Student: The target is RNA polymerase subunit sigma from Paenibacillus, possibly just one domain: MLEECLIMMTPEEVIACNYKGIEGSFIHALHEENYFNPSSFKAYVQAITDLTPASEDVALDRTLMEQVFFTYSYILKSIMWHFDMNDRSMIENLPEEQLVEYVDRLEEVVRRFIRGGSAG

The starting minibinder is: RKEIEKLMEEIEELYKKGRFAELFDVMQELFKKFLEEDDDGDDDEYVDDPEMIEFIEEMMENQVKMAKKFLDKSKEKKKKKKKKKKKKH

Structure prediction before any mutation:
């Protein structure tokens, strides 16, 4: 039910659900279950990609920008906490061998989003 | 504004102390204050200030650098564990 809800949600709704930590979202699993879910991560990244303007002059929606930035920042913070010497929070299923690839992909997608599709 | 300057000073201090996880919280607060300052404008539904976009990009780049720093630290820990296991054999 929740999985189908995420599949049928608009990109804006996917981003909002992650920002709010709604059950079924990548952030909910990360925060409440200490679990890295690759499928919901992919859905989150796809939602950002879907909202990235094809054209360079499209202004960014303030609410989306805020939600994307805070979720992006939280994901990176959680990864740093996982590797912190104090080990306050350990993430299960973290793809440690491919983690740089996941981080690079996230940065690339969000950077393109805020730049308006890299007007080239 | 004085609040933005105070947050930027706090960020520098946390960098010096190596308290990087706390930096993300302060950067999030800085971002929110920055948007609120721009939000007092006539058209508050959109972000179209090039200087604000550039600032946001710089913050995101710095956050990735910090996260990758911890990834490199983890690689050093794994190398030490491998050496310890070798000596046990």
């Amino acid at each position: 039910m929740l999985e189908e809800c995420l599949i049928m949600m608009t990109p804006e709704e996917v981003i909002a659900c992650n920002y709010k930590g709604i059950e079924g979202s990548f952030i909910h699993a990360l925060h409440e279950e200490n679990y890295f879910n690759p499928s919901s991560f992919k859905a989150y990244v796809q939602a950002i990609t879907d909202l990235t303007p094809a054209s360079e002059d499209v202004a960014l929606d303030r609410t989306l920008m805020e939600q994307v930035f805070f979720t992006y920042s939280y994901i990176l913070k959680s990864i740093m906490w996982h590797f912190d010497m104090n080990d306050r929070s350990m993430i299960e299923n973290l793809p440690e061998e491919q983690l740089v690839e996941y981080v690079d992909r996230l940065e690339e997608v969000v950077r393109r989003f805020i730049r308006g599709g890299s007007a080239g | 504004r004085k609040e933005i300057e105070k947050l930027m000073e706090e960020i520098e201090e946390l960098y010096k102390k190596g308290r990087f996880a706390e930096l993300f919280d302060v950067m999030q607060e800085l971002f929110k204050k920055f948007l609120e300052e721009d939000d007092d404008g006539d058209d508050d539904e959109y972000v179209d200030d090039p200087e604000m976009i550039e600032f946001i990009e710089e913050m995101m780049e710095n956050q990735v650098k910090m996260a990758k720093k911890f990834l490199d630290k983890s690689k050093e820990k794994k190398k030490k564990k491998k050496k310890k296991k070798k000596k046990k054999h």

Where do they meet?

Tutor: The binder's second and third helices cover a helical face of the target, including F69, F70, Y72, L76, M80 and F83, with charged residues around it. The loop between those helices follows target residues 59 to 62. All structures and effects here are computed predictions of the interface, not measurements. Mutations are in the binder, and the residues they touch are the target's unless I say otherwise.

Student: Loop residue Y46 lies against A59, L60 and D61, and its backbone hydrogen-bonds to R62. Does Y46K make a weaker binder?

Tutor: Not weaker, just equivalent in the prediction. Lysine keeps only A59, so the ring seems dispensable. The starting design remains the incumbent, the best so far, on which each candidate is built.

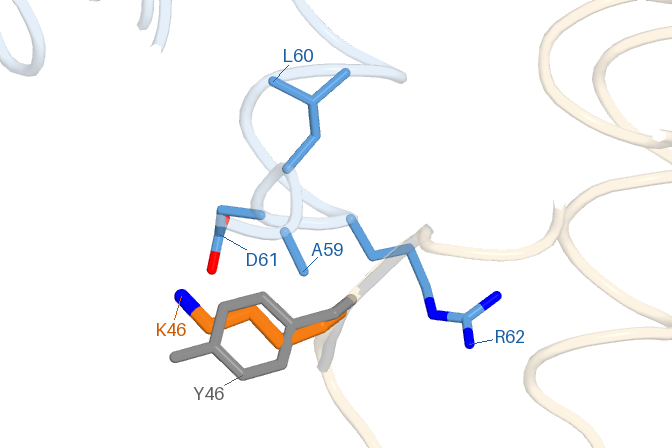
Y46K beside target A59, L60, D61 and R62, with the old side chain gray, the new one orange and target residues blue. Only one of the repeated predictions is pictured each time, with dashes for its possible hydrogen bonds; the text goes by what most predictions agree on, which may be fewer bonds.

Student: M27 grazes F69, I53 rests on I114, and E61 brushes E107 and R111. How do M27F, I53F and E61W together alter recognition?

Tutor: Predicted recognition worsens, and the candidate cannot be placed reliably. Three aromatic rings may crowd the interface, but none can be blamed individually.

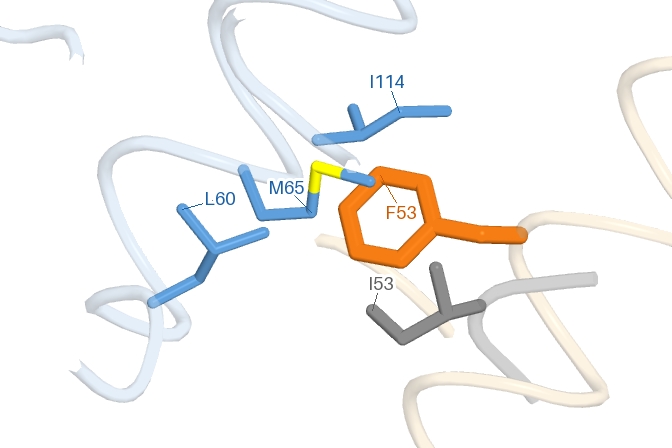
I53F laid onto the earlier design's pose, near target L60, M65 and I114.

Student: Binder K77 only just reaches M85. Would K77R lose grip?

Tutor: No, the modelled grip stays the same. Arginine settles against M85, apparently too peripheral a contact to matter.

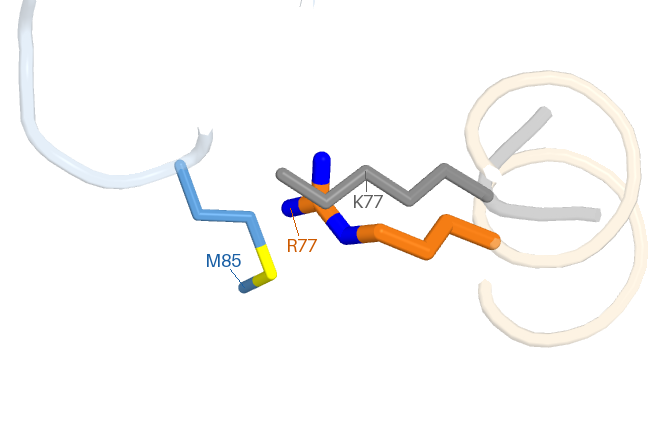
K77R beside target M85.

Student: S74 sits against F83. Tighter or looser after S74A?

Tutor: Neither, really, by prediction. Alanine still meets F83, suggesting the hydroxyl contributes little.

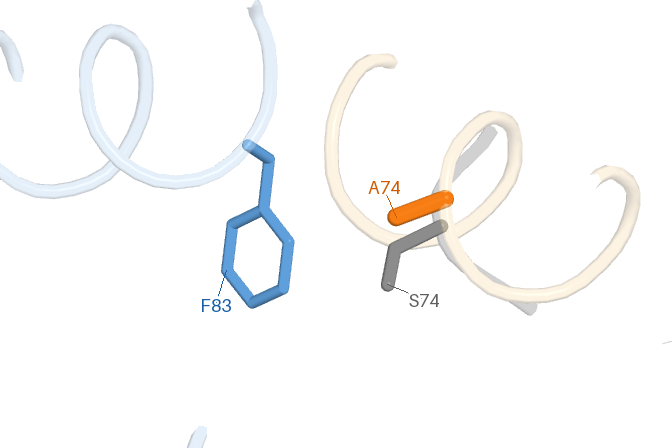
S74A beside target F83.

Student: A21 touches W81, Q63 hydrogen-bonds to S73, and M60 nestles among F69, Y72, V110 and I114. What's the likely effect of A21V, M60E and Q63A?

Tutor: Likely a loss in binding, with no dependable pose. Burying glutamate among hydrophobic residues is a plausible cause, though the missing glutamine hydrogen bond or the bulkier valine could contribute.

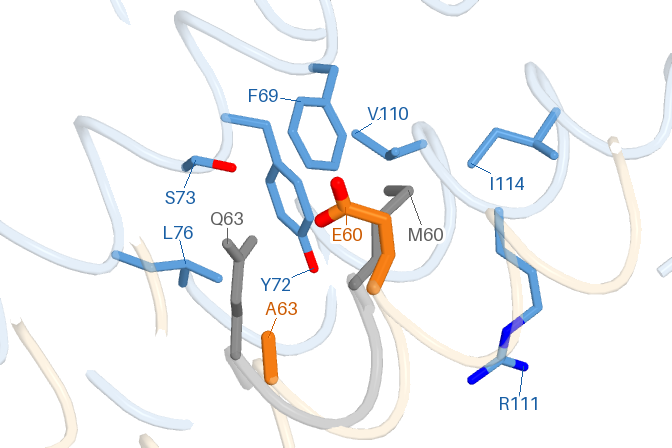
M60E and Q63A with target F69, Y72, S73, L76, V110, R111 and I114.

Student: Does M60V alone, in that same pocket, weaken binding?

Tutor: It is predicted to be stronger, in fact. Valine keeps all those neighbours and the backbone hydrogen bond to Y72. Binder Q63 now meets F69, and binder E61 meets R111. A compact hydrophobic side chain may let the helix seat better. M60V joins the incumbent.

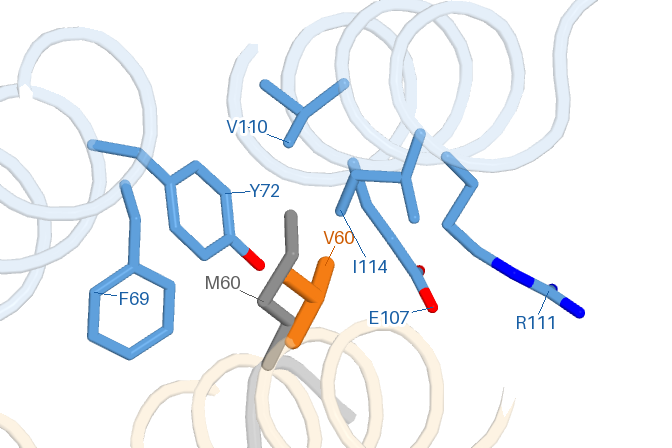
M60V among target F69, Y72, E107, V110, R111 and I114.

Student: E37 has no lasting contact with the target. How does E37N alter recognition?

Tutor: Computed recognition is unchanged. Asparagine finds no partner either, so this charge probably matters little.

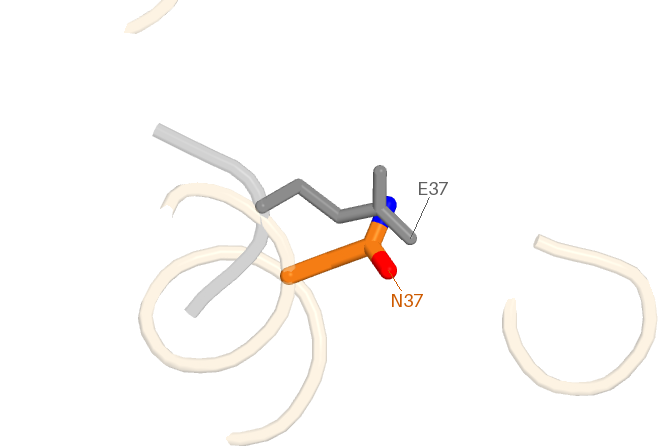
E37N, with no target residue close enough to draw.

Student: F24 lies across S73, L76, K77 and M80. Would F24L lose grip?

Tutor: No, the expected grip holds. Leucine gives up S73 but keeps the rest, so an aliphatic side chain seems to serve as well as the ring.

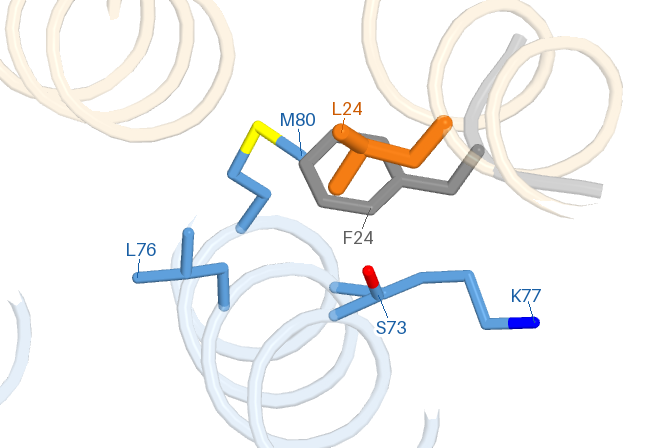
F24L with target S73, L76, K77 and M80.

Student: Back to S74, against F83. Tighter or looser after S74F?

Tutor: Neither, in the model. Phenylalanine also touches F83. With serine, alanine and phenylalanine behaving alike, this position probably has room to spare.

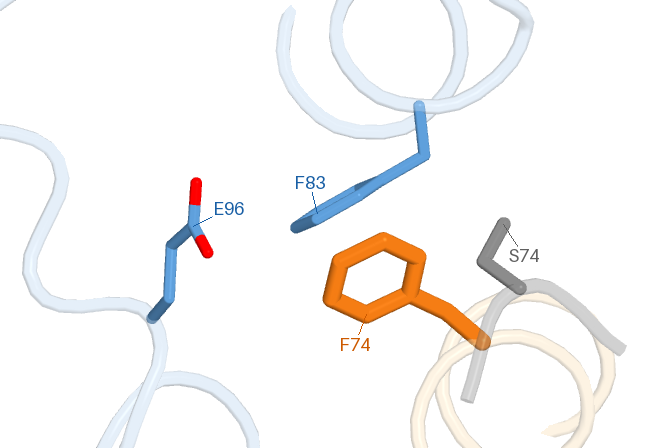
S74F near target F83 and E96.

Student: F20 touches M80, binder F70 touches M80 and F83, and K78 forms a salt bridge with E96. What's the likely effect of F20L, F70M and K78R?

Tutor: Likely no real change in binding. Leucine scarcely reaches M80, arginine scarcely reaches E96, and methionine trades F83 for D84. Binder M66 moves against M80, perhaps compensating. The incumbent stays.

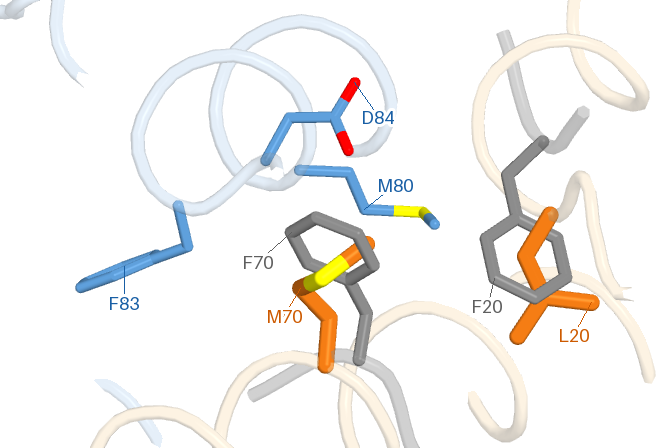
F70M and F20L with target M80, F83 and D84.

Student: V64 presses on V103 and E107. Does V64A weaken binding?

Tutor: No, the prediction is stronger binding. Alanine keeps only E107, while binder V60 gains R111 and binder K68 gains V100, although binder E61 loses its salt bridge to R111. Less bulk may let the helix lie closer, and alanine favors helices. V64A is carried forward.

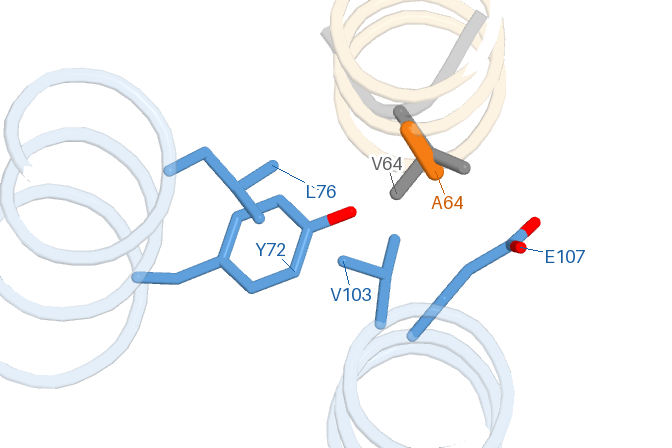
V64A with target Y72, L76, V103 and E107.

Student: Y46 still lies along A59, L60 and D61. How does Y46K alter recognition on this incumbent?

Tutor: Predicted recognition is unchanged. Lysine again keeps only A59. The loop probably relies more on the backbone hydrogen bonds of binder E45 and V47, which persist.

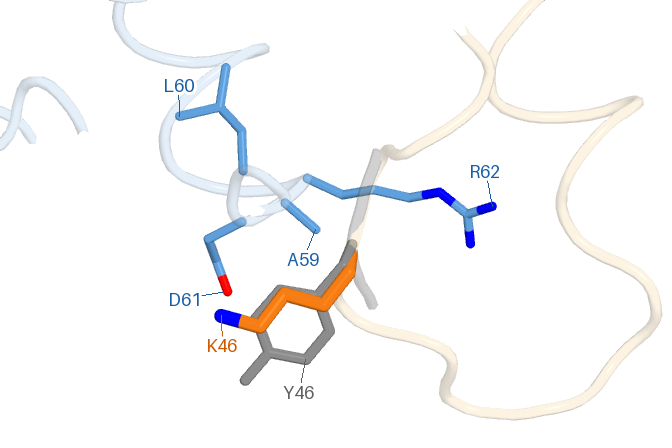
Y46K with target A59, L60, D61 and R62.

Student: E57 leans on R111 and R115, with a salt bridge to R111. Would E57D lose grip?

Tutor: No, the computed grip is much the same. Aspartate packs less but pairs with both arginines, whose long, flexible side chains can presumably reach a shorter acid.

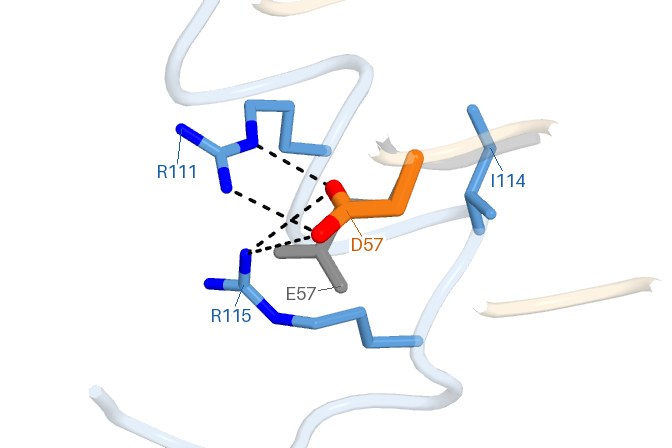
E57D with target R111, I114 and R115.

Student: Loop residue R19 makes no steady contact. Tighter or looser after R19D?

Tutor: Neither is predicted. Aspartate also stays clear of the target, which probably explains why reversing the charge is tolerated.

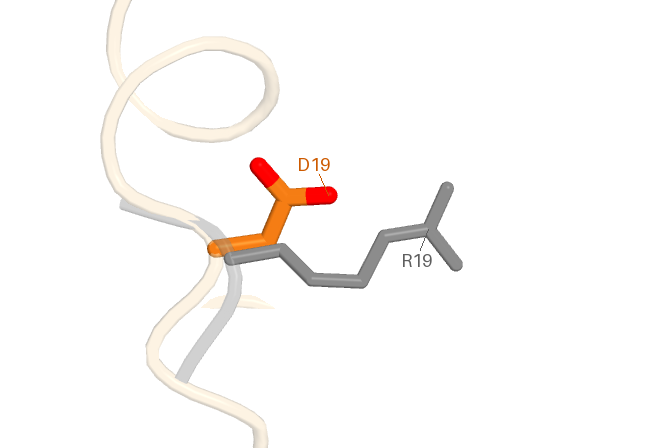
R19D, with no target residue close enough to draw.

Student: M27 still only grazes F69. What's the likely effect of M27Q alone?

Tutor: Likely a gain in binding, and M27Q enters the incumbent. Glutamine also just grazes F69, and binder F70 loses D84, so the contacts don't explain the gain.

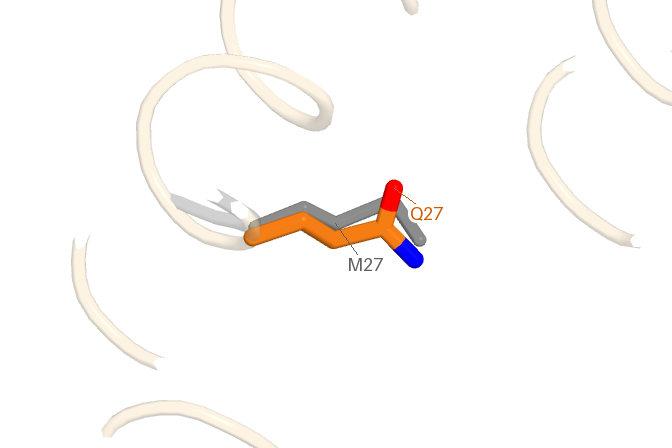
M27Q, with no target residue close enough to draw.

Student: F31 fits against M65, E66, F69 and target F70. Does F31H make a weaker binder?

Tutor: Yes, far weaker by prediction. Histidine retains only F69, while binder K32 slips off target F70 and binder L35 stops packing against R62. A smaller, more polar ring seems unable to fill this largely hydrophobic hollow.

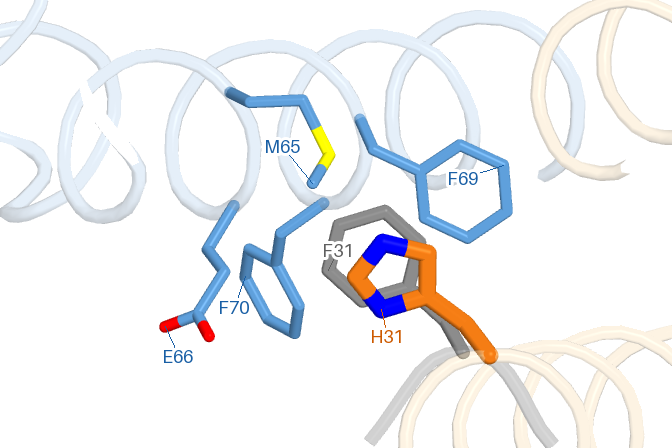
F31H with target M65, E66, F69 and F70.

Student: K32 rests on target F70, S74 on F83, and K78 now skims F83 and E96. How do K32L, S74A and K78R alter recognition?

Tutor: Modelled recognition improves, and all three are kept. Leucine stays on target F70, a natural partner for a nonpolar side chain. Alanine stays on F83, and arginine lies against F83 while forming a salt bridge with E96. S74A alone was neutral on an earlier design, but the credit here cannot be divided.

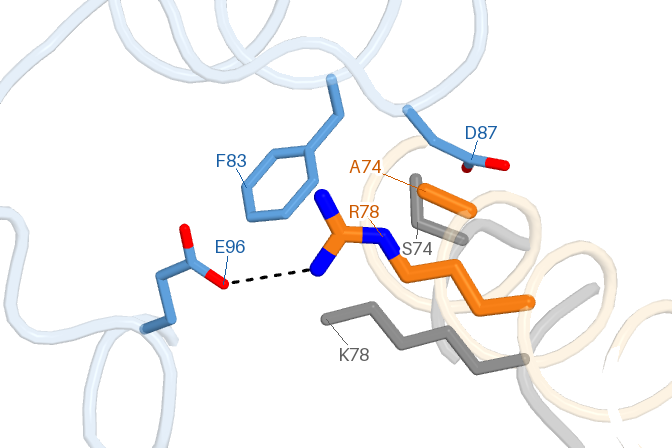
K78R and S74A with target F83, D87 and E96.

Student: Returning to F31, against M65, E66, F69 and target F70, would F31S lose grip?

Tutor: Yes, the predicted grip loosens greatly. Serine holds only F69, and binder L32 loses target F70. As with histidine, the likely cause is lost hydrophobic packing, which also seems to support the neighbouring residue.

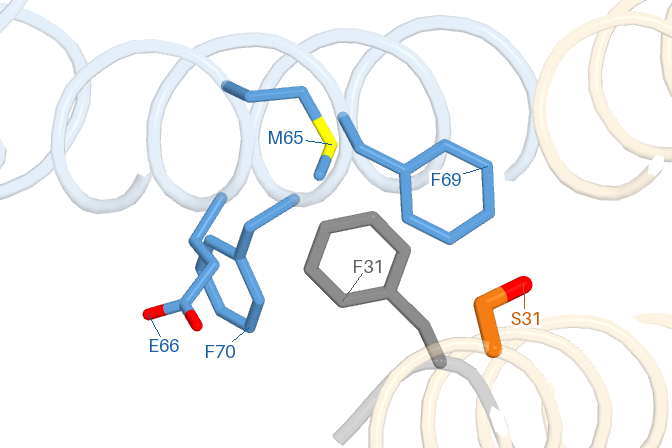
F31S with target M65, E66, F69 and F70.

Student: E57 now packs against and pairs with both R111 and R115. Tighter or looser after E57D?

Tutor: Neither, as computed. Both salt bridges survive, though packing against R111 goes, suggesting that charge matters more than length. E57 stays.

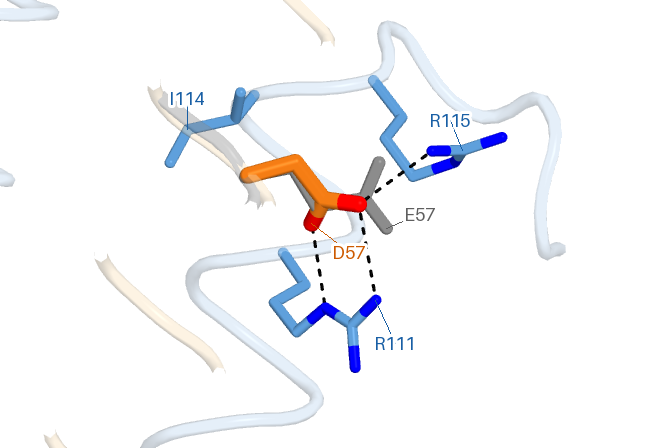
E57D beside target R111, I114 and R115.

Student: Which design is best overall?

Tutor: The one carrying M27Q, K32L, M60V, V64A, S74A and K78R. It has a confidently modelled interface and is predicted to bind far better than the start: RKEIEKLMEEIEELYKKGRFAELFDVQQELFLKFLEEDDDGDDDEYVDDPEMIEFIEEMVENQAKMAKKFLDKAKEKRKKKKKKKKKKH

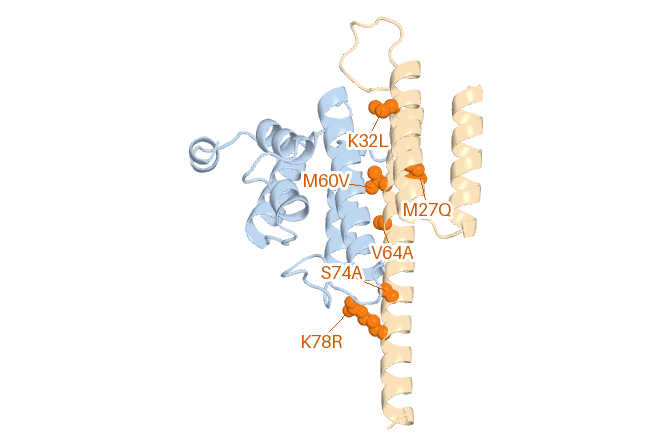
The final complex, target pale blue and binder pale orange, with side chains that differ from the start as orange spheres.

Student: So what does this target want from a binder?

Tutor: Most clearly, the predictions favor phenylalanine at binder position 31, filling the hollow by target M65, F69 and F70. On the third helix they favor compact nonpolar residues: valine at 60, against F69, Y72 and V110, and alanine at 64. Position 24 takes phenylalanine or leucine against L76 and M80. Glutamine is preferred to methionine at 27, for unclear reasons.

Around that core, the favored design pairs binder D25 with target K77, either acid at 57 with R111 and R115, and binder K68 with D104, while its loop backbone bonds to L60 and R62. Leucine at 32, alanine at 74 and arginine at 78 are supported only as a set. Binder positions 19, 37, 46 and 77 look tolerant.

The predictions argue against smaller, polar residues at 31. Less certainly, because those mutations came in groups, they argue against a charge at 60 and against adding several bulky aromatics at 27, 53 and 61.